# Designing a minibinder for a Streptomyces DUF4352 protein

How does a helical protein grip a surface that is both oily and acidic? This site on a DUF4352 domain-containing protein from Streptomyces consists largely of loops, with aromatic and aliphatic side chains set among carboxylates. A binder has to cover the first kind without leaving the second short of polar partners. All structures and outcomes here are predicted by a model, and none is measured.

The target sequence: MSPPPSPQTPTTYTPPRLAVGQTLRISTSPAEMANPVPGGIADVTLVDLDVTKSLSTEFYGVIKADPGEQIVVWTMKVKNTGPDQFDLYPLTDAKRWTSSGQVTQPQDVSVDESFINQPEPRPGETVTGRDAASVPDQDGTLEFADRLGVPMFEIAVTR

The starting 93-residue minibinder: DEEIERLFEELEEAAEAEDEEEIVRLVEELLEAARRTGNPEIIERIERFAEAIRRTIERNEPPNTAIQREKLFRALLKLIKFIHRQARAILAQ

A model of the two together, with the target as the first chain:
């Protein structure tokens, strides 16, 4: 008579970390939106990560972080290594901010060079884009996930 | 200001409904509401917002595919949510 399986200790799911200067191969799930979006494969390089209290924009001048907040700006280079155009949407915002065991949703910050305004790269093509979010003014991580919420990678933010 | 808050909520709904004409109409109402406050900081911010909305629409006009249409309205929604938060912060001062 086999004993029942023991309750497993919860394992923390941790997607791969992406550090400045590092390249990570990611894949995205196909999604059923108003039109099908195929899954994709790309090499993503974190070119730059800036943490600031003040962000210059063309249309709004200098945007200052609210008290207790900070603005995180990421610049990524995306090389499409798959057979279809690569959907950049999952790179436009982070899905989760985790700090001191607490999870919150990063707040939107609009920038002109956003991935939402970049052309979707065809196979073999590379695009560079830049996006931002406002998060609590603490050390933490930004998690990026595909359209279905499947984690792709995270970026550590330290001050 | 209840009127500005309501207009931002309607703007978010219009962007989610992908209703470009309604977004344009609501931005004009929002400009008028901002001017009625007499607060130069909110007036300037909403005027810049209106221009950003118009440029975003112009950059993507006409969207030739469903994906391009989605990108337009996601860009507009992101901008609307960002400015809504900024407006709340200005009005809370």
């Amino acid at each position: 008579m086999s004993p029942p399986p023991s309750p497993q200790t919860p394992t923390t799911y941790t997607p791969p970390r992406l550090a400045v200067g590092q390249t990570l191969r990611i894949s995205t799930s196909p999604a059923e939106m108003a039109n099908p979006v195929p899954g994709g494969i790309a090499d993503v390089t974190l070119v730059d990560l800036d943490v600031t209290k003040s962000l210059s924009t063309e249309f709004y001048g200098v945007i200052k972080a609210d008290p207790g907040e900070q603005i995180v700006v990421w610049t990524m280079k995306v090389k499409n290594t798959g057979p279809d155009q690569f959907d950049l949407y999952p790179l436009t915002d982070a899905k989760r901010w985790t700090s001191s065991g607490q999870v919150t949703q990063p707040q939107d910050v609009s920038v002109d060079e956003s991935f939402i305004n970049q052309p979707e790269p065809r196979p073999g093509e590379t695009v560079t884009g830049r996006d931002a979010a406002s998060v609590p003014d603490q050390d933490g991580t930004l998690e990026f996930a595909d359209r279905l919420g499947v984690p792709m990678f995270e970026i550590a933010v330290t001050r | 200001d209840e009127e500005i808050e309501r207009l931002f909520e309607e703007l978010e709904e219009a962007a989610e409904a992908e209703d470009e004409e309604e977004i344009v109409r609501l931005v004009e109402e929002l400009l008028e509401a901002a001017r009625r406050t007499g607060n130069p900081e909110i007036i300037e911010r909403i005027e810049r917002f209106a221009e950003a909305i118009r440029r975003t629409i112009e950059r993507n006009e006409p969207p030739n595919t469903a994906i391009q249409r989605e990108k337009l309205f996601r860009a507009l929604l992101k901008l609307i949510k960002f400015i809504h938060r900024q407006a709340r912060a200005i009005l809370a001062q």

The binder meets the target through its third and fourth helices. A script chooses the substitutions, and each mutant is built from and compared with the incumbent, the best design so far. Substituted residues always belong to the binder.

## Ala66 to Ser and Lys78 to Asp

What do a hydroxyl and a charge reversal do to helix 4? The mutant is far less likely to bind, by the model, and has no reliable placement. Ala66 rests on the target's Asn35, while Lys78 pairs with its Asp131 and lies against Asp108. An aspartate there would plausibly be repelled, though the serine may contribute.

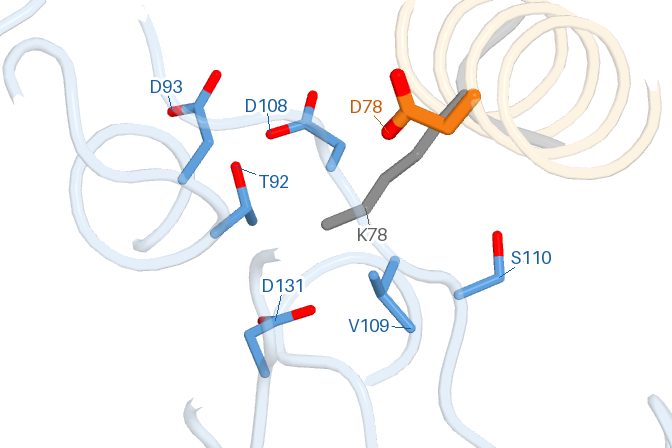
Lys78 to Asp near the target's Thr92, Asp108 and Asp131, with the old side chain gray, the new one orange and target residues blue. The close-ups each come from a single predicted structure, whose polar contacts are dashed; a bond that most other predictions lack is treated as absent in the text.

## Phe49 to Tyr and Arg85 to Lys

Are these conservative swaps interchangeable with the originals? Predicted binding is reduced. Position 49, in helix 3, makes no lasting target contact either way. In helix 4, Lys85 keeps arginine's links to the target's Asp66 and Gln107 but loses the hydrogen bond to the Asp108 backbone. Arginine's broader head may matter, although the tyrosine could also affect the fold.

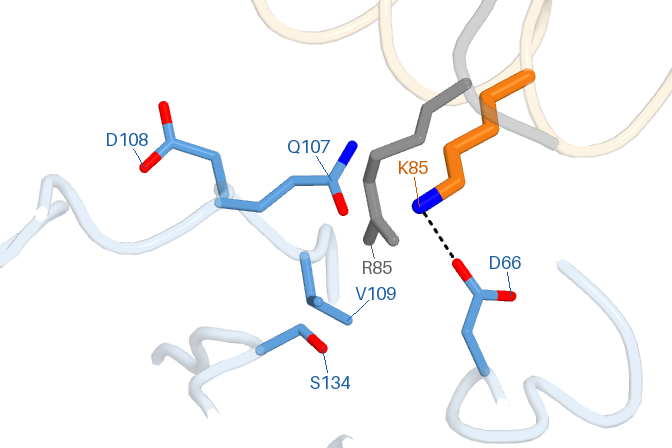
Arg85 to Lys beside the target's Asp66, Gln107 and Asp108.

## Glu70 to Tyr and Ala75 to Val

How does helix 4 handle larger side chains here? Predicted binding falls sharply, and the model finds no convincing complex. Tyrosine cannot reproduce Glu70's salt bridge with the target's Arg147, and valine adds branching where Ala75 meets its Ile116. Either could be responsible.

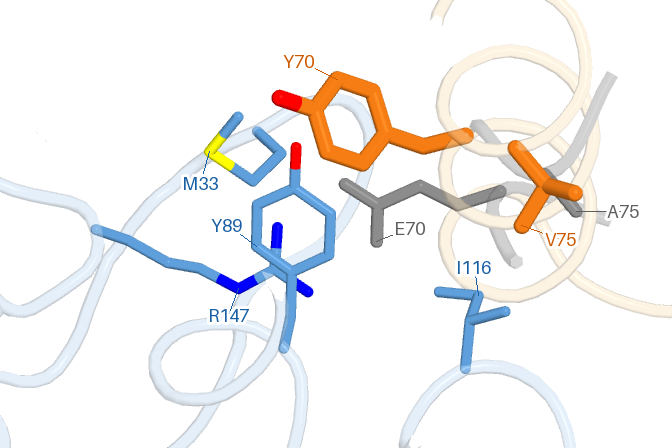
Glu70 to Tyr and Ala75 to Val, with the target's Tyr89, Ile116 and Arg147.

## Arg74 to Lys

Can lysine stand in for this helix 4 arginine? Predicted binding is essentially unchanged, and Arg74 stays. Lysine still lies against the target's Tyr89 and Ile116, but trades a hydrogen bond with Tyr89 for one with Thr92 and a salt bridge with Asp93. The exchange appears roughly even.

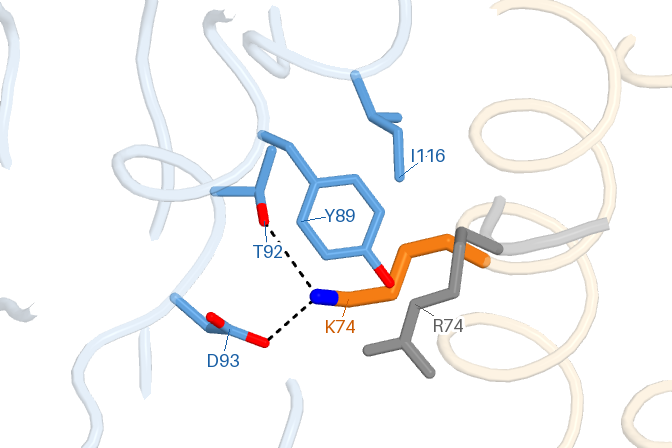
Arg74 to Lys among the target's Tyr89, Thr92, Asp93 and Ile116.

## Ala66 to Pro and Ala89 to Lys

What comes of replacing alanines at opposite ends of helix 4? The mutant is more likely to bind, by the model, and becomes the incumbent. Pro66 keeps the contact with the target's Asn35 and adds a backbone hydrogen bond to it. Lys89 forms a salt bridge with the target's Asp66, which alanine only grazed. Proline often suits a helix's first turn and lysine suits an acidic neighbor, so both may help.

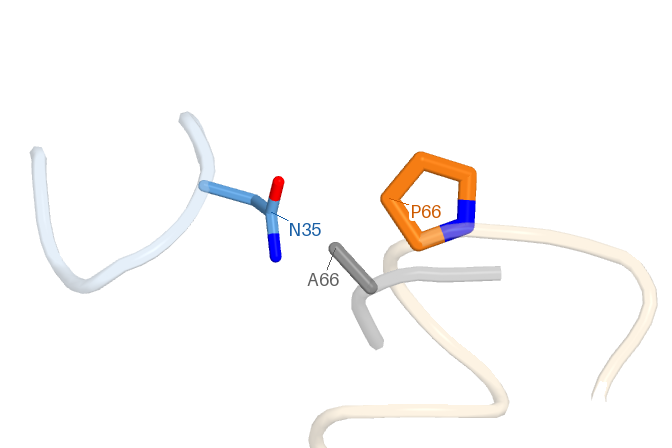
Ala66 to Pro next to the target's Asn35.

## Ala52 to Gly

What happens when helix 3 loses a methyl group? Predicted binding improves, and Gly52 joins Pro66 and Lys89 in the incumbent. Both alanine and glycine only brush the target's Tyr60, so the contacts do not explain the gain.

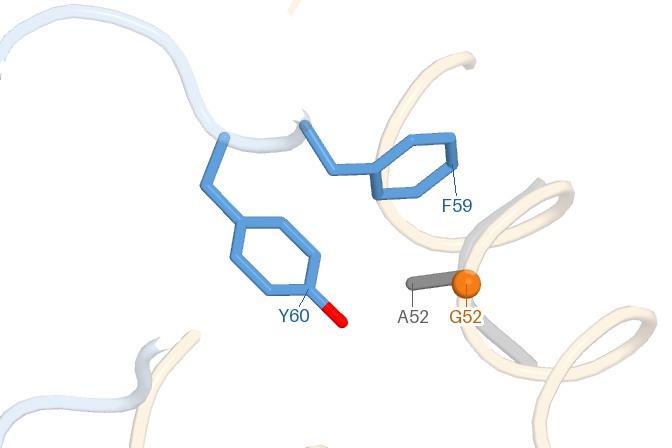
Ala52 to Gly near the target's Phe59 and Tyr60.

## Glu51 to Ile and Arg59 to Lys

How does helix 3 fare with an oilier residue and a shorter base? The model rates this mutant less likely to bind. Ile51 leans on the target's Phe59 just as glutamate did. Lys59, however, gives up arginine's salt bridge with the target's Asp112 and hydrogen bond with Asn117, which is the more visible cost.

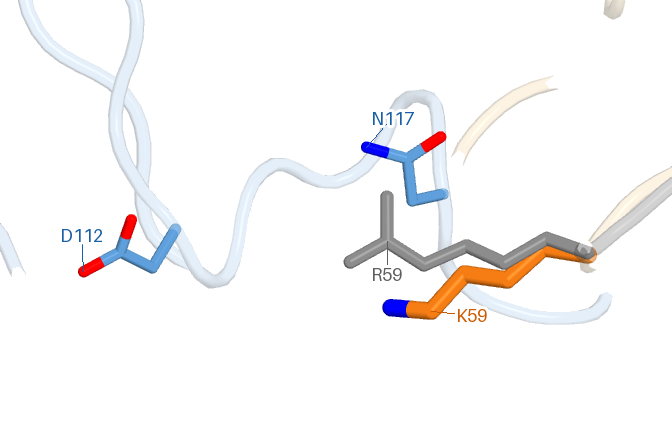
Arg59 to Lys facing the target's Asp112 and Asn117.

## Glu51 to Arg and Arg59 to Glu

Can the same positions exchange charges? Predicted binding is greatly reduced. Arg51 has no steady hold on the target's Phe59, while Glu59 loses the Asp112 salt bridge and scarcely reaches Asn117. Placing an acid near that aspartate may add repulsion, but the substitutions cannot be judged separately.

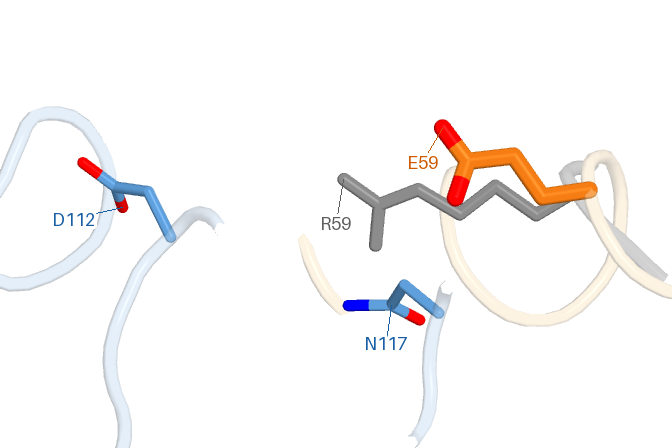
Arg59 to Glu facing the target's Asp112 and Asn117.

## Arg74 to Lys with Pro66, Lys89 and Gly52

How does this swap behave in the current incumbent? This time predicted binding is reduced. Lysine still touches the target's Tyr89, but loses the hydrogen bond to it and the Ile116 contact, and sits near the positive Arg147. The earlier links to Thr92 and Asp93 do not appear, suggesting that lysine's ability to compensate depends on the surrounding design.

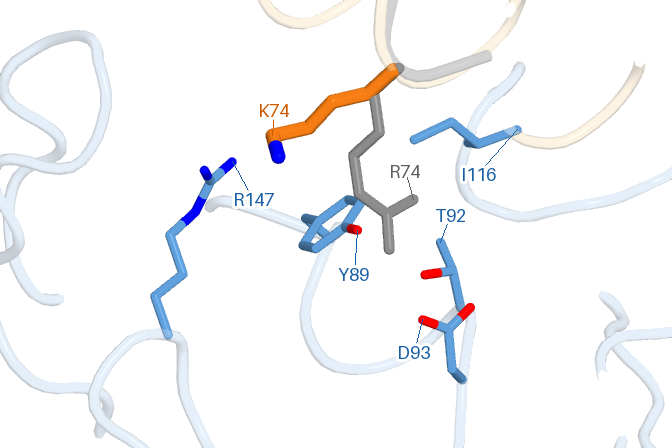
Arg74 to Lys with the target's Tyr89, Ile116 and Arg147.

## Glu51 to Met

Does a flexible, nonpolar side chain matter here on helix 3? Predicted binding holds about level, so Glu51 remains. Both residues lie against the target's Phe59, suggesting that this contact does not depend on the charge.

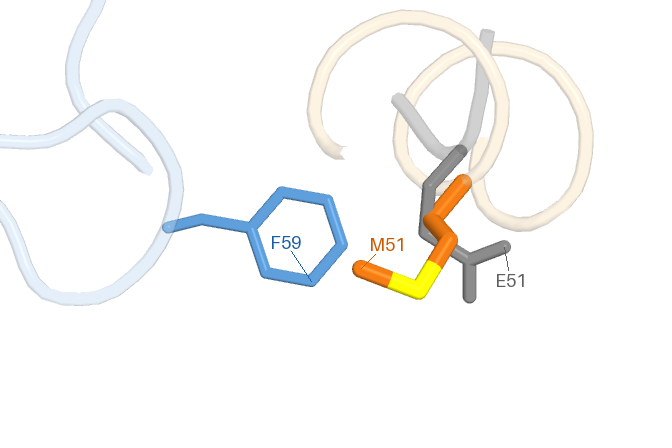
Glu51 to Met against the target's Phe59.

## Glu70 to Gln and Leu79 to Phe

What do an amide and an aromatic ring bring to helix 4? By the model, the mutant is much less likely to bind. Gln70 makes only a hydrogen bond with the target's Arg147, in place of a salt bridge. Phe79 still meets the target's Tyr60, but the binder's Arg48 loses contact with that ring. Lost charge pairing and crowding are both plausible causes.

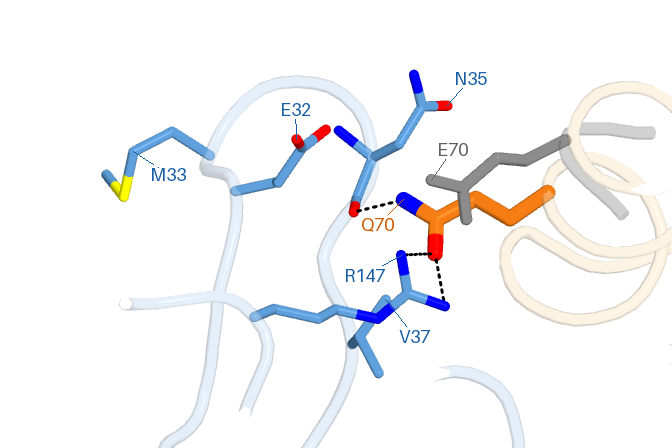
Glu70 to Gln near the target's Asn35 and Arg147.

## Phe82 to Ile

Can a branched side chain replace this helix 4 ring? Predicted binding drops steeply. Phenylalanine spans the target's Ile63, Val109 and Ser110, whereas isoleucine misses Ile63. The binder's Lys78 also shifts its salt bridge from the target's Asp108 to Asp131 and leaves Ile116. Hydrophobicity alone seems insufficient without the ring's reach.

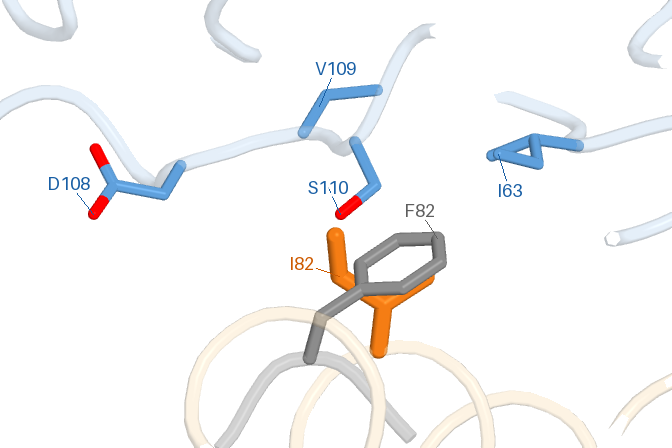
Phe82 to Ile beside the target's Ile63, Val109 and Ser110.

## Phe82 to Glu

What about a carboxylate in the same place? This mutant is far less likely to bind, by the model. Glutamate touches the target's Tyr60 and Ser110 but abandons Ile63 and Val109. A charge is probably costly in this oily patch, especially with the target's Asp108 nearby.

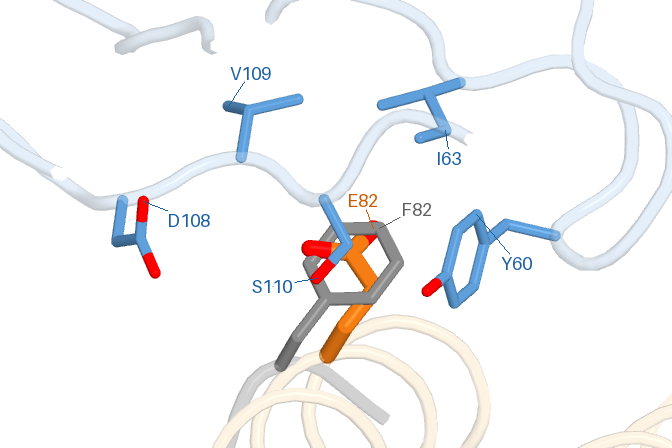
Phe82 to Glu among the target's Tyr60, Ile63, Asp108 and Val109.

## Gln86 to Arg and Lys89 to Ala

Can the positive charge move one turn back along helix 4? Predicted binding is heavily reduced, with no dependable arrangement of the complex. Ala89 cannot keep the salt bridge to the target's Asp66, and arginine adds bulk where Gln86 grazes its Ile63. The starting design docks with Ala89, which casts suspicion on Arg86 without isolating it.

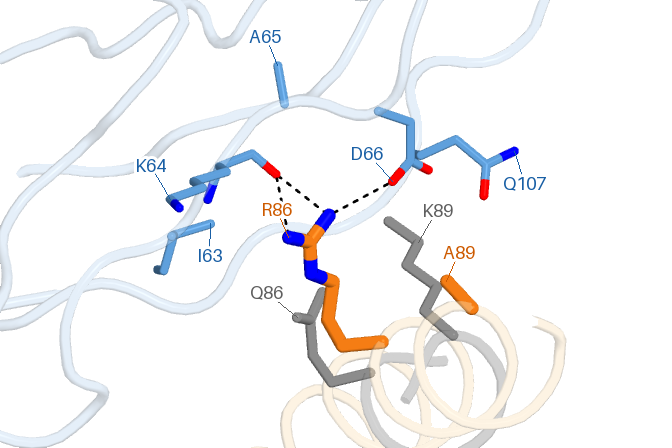
Gln86 to Arg and Lys89 to Ala near the target's Ile63 and Asp66.

## Arg48 to Phe and Ala75 to Val

How do more hydrophobic residues fare on helices 3 and 4? The model finds binding much less likely. Arg48 lies against the target's Tyr60, while Phe48 only skims its Phe59. Val75 keeps the contact with the target's Ile116, but nearby Lys78 loses its salt bridge to the target's Asp108. Both mutants carrying Val75 fare badly, though neither tests it alone.

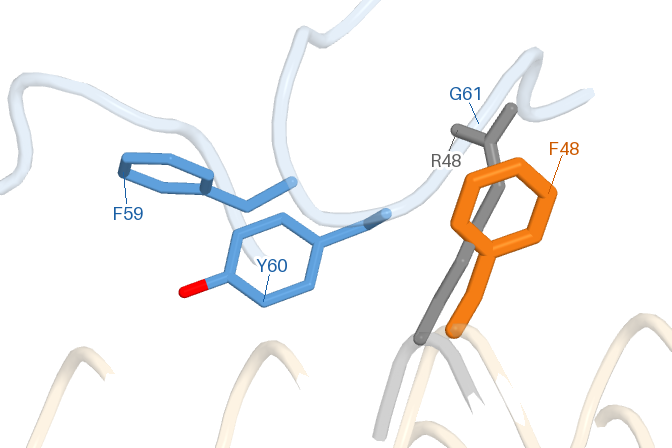
Arg48 to Phe beside the target's Phe59 and Tyr60.

## Asn60 to His and Ile67 to His

What do histidines do in the connecting loop and early in helix 4? Predicted binding is improved, and both enter the incumbent. Asn60 had no steady partner, but His60 hydrogen bonds to the target's Ile116 backbone. Ile67 only brushed the target's Asn35 and Pro36, but His67 rests on and hydrogen bonds to Glu120, while the binder's Lys71 gives up its salt bridge there. These polar rings seem to suit the target's polar groups, though their shares of the gain are unknown.

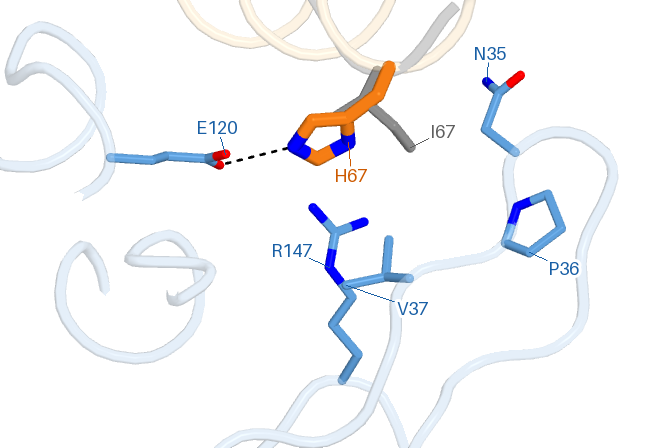
Ile67 to His with the target's Asn35, Pro36 and Glu120.

## Phe82 to Leu

Does leucine fit where the ring sits? Predicted binding is reduced, though less severely than with isoleucine or glutamate in the previous incumbent. Leucine keeps the target's Ile63 and Ser110 and picks up Tyr60, but loses Val109. Of the residues tried, only phenylalanine reaches both Ile63 and Val109, which may explain its advantage.

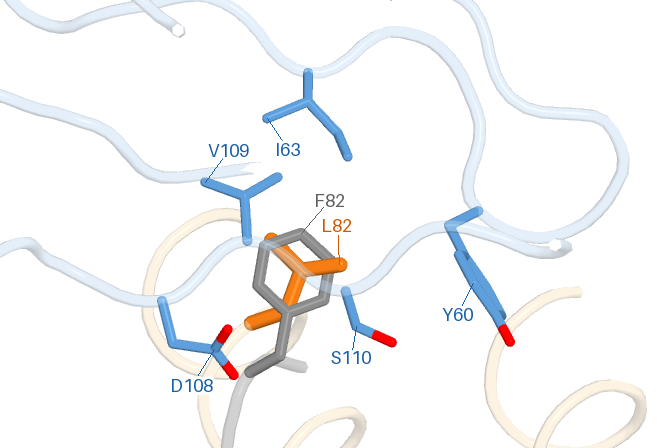
Phe82 to Leu among the target's Tyr60, Ile63, Val109 and Ser110.

## Glu10 to Gln

Does removing a charge from helix 1 register? Predicted binding is about the same, and Glu10 is kept. Neither residue makes a steady contact with the target, consistent with a position outside the interface.

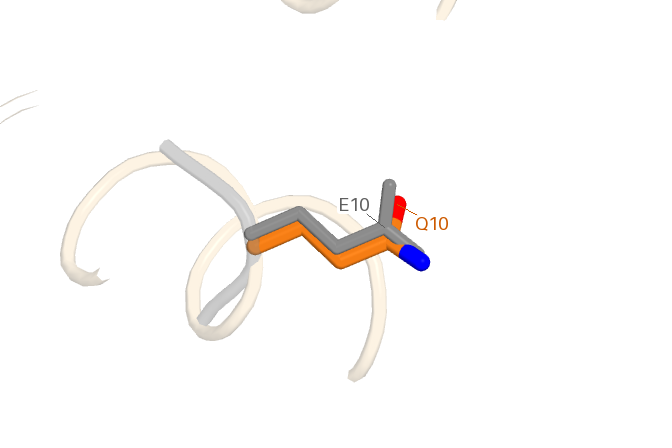
Glu10 to Gln, with no target residue close enough to be drawn.

## What this target wants from a binder

The best design carries Ala52 to Gly, Asn60 to His, Ala66 to Pro, Ile67 to His and Ala89 to Lys. The model is confident in its interface and rates it far more likely to bind than the start.

Its sequence: DEEIERLFEELEEAAEAEDEEEIVRLVEELLEAARRTGNPEIIERIERFAEGIRRTIERHEPPNTPHQREKLFRALLKLIKFIHRQARKILAQ

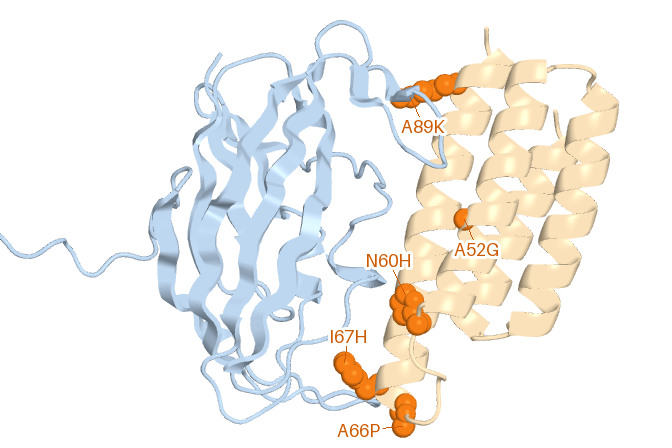
The final complex, with the target pale blue, the binder pale orange and the side chains that differ from the start as orange spheres.

The predictions favor a hydrophobic center on helix 4. The clearest preference is for Phe82 across the target's Ile63, Val109 and Ser110. Leu79 and Ile83 cover the target's Tyr60, and the small Ala75 meets its Ile116. From helix 3, Arg48 lies along the target's Phe59 and Tyr60, with glycine preferred over alanine at 52.

Around that center, they favor matched charges: Lys78 among the target's Asp93, Asp108 and Asp131, Lys89 at its Asp66, and Glu70 at its Arg147. Arginine looks the safer base at 59, 74 and 85, facing the target's Asp112, Tyr89 and Asp108 backbone respectively. At the edge, the favored designs have Pro66, with His60 and His67 offering hydrogen bonds to the target's Ile116 backbone and Glu120.

The predictions argue against a smaller or charged residue at 82. They also discourage acids at 59 and 78, loss of the acid at 70, and extra bulk at 75, 79 and 86, although those warnings all come from paired substitutions.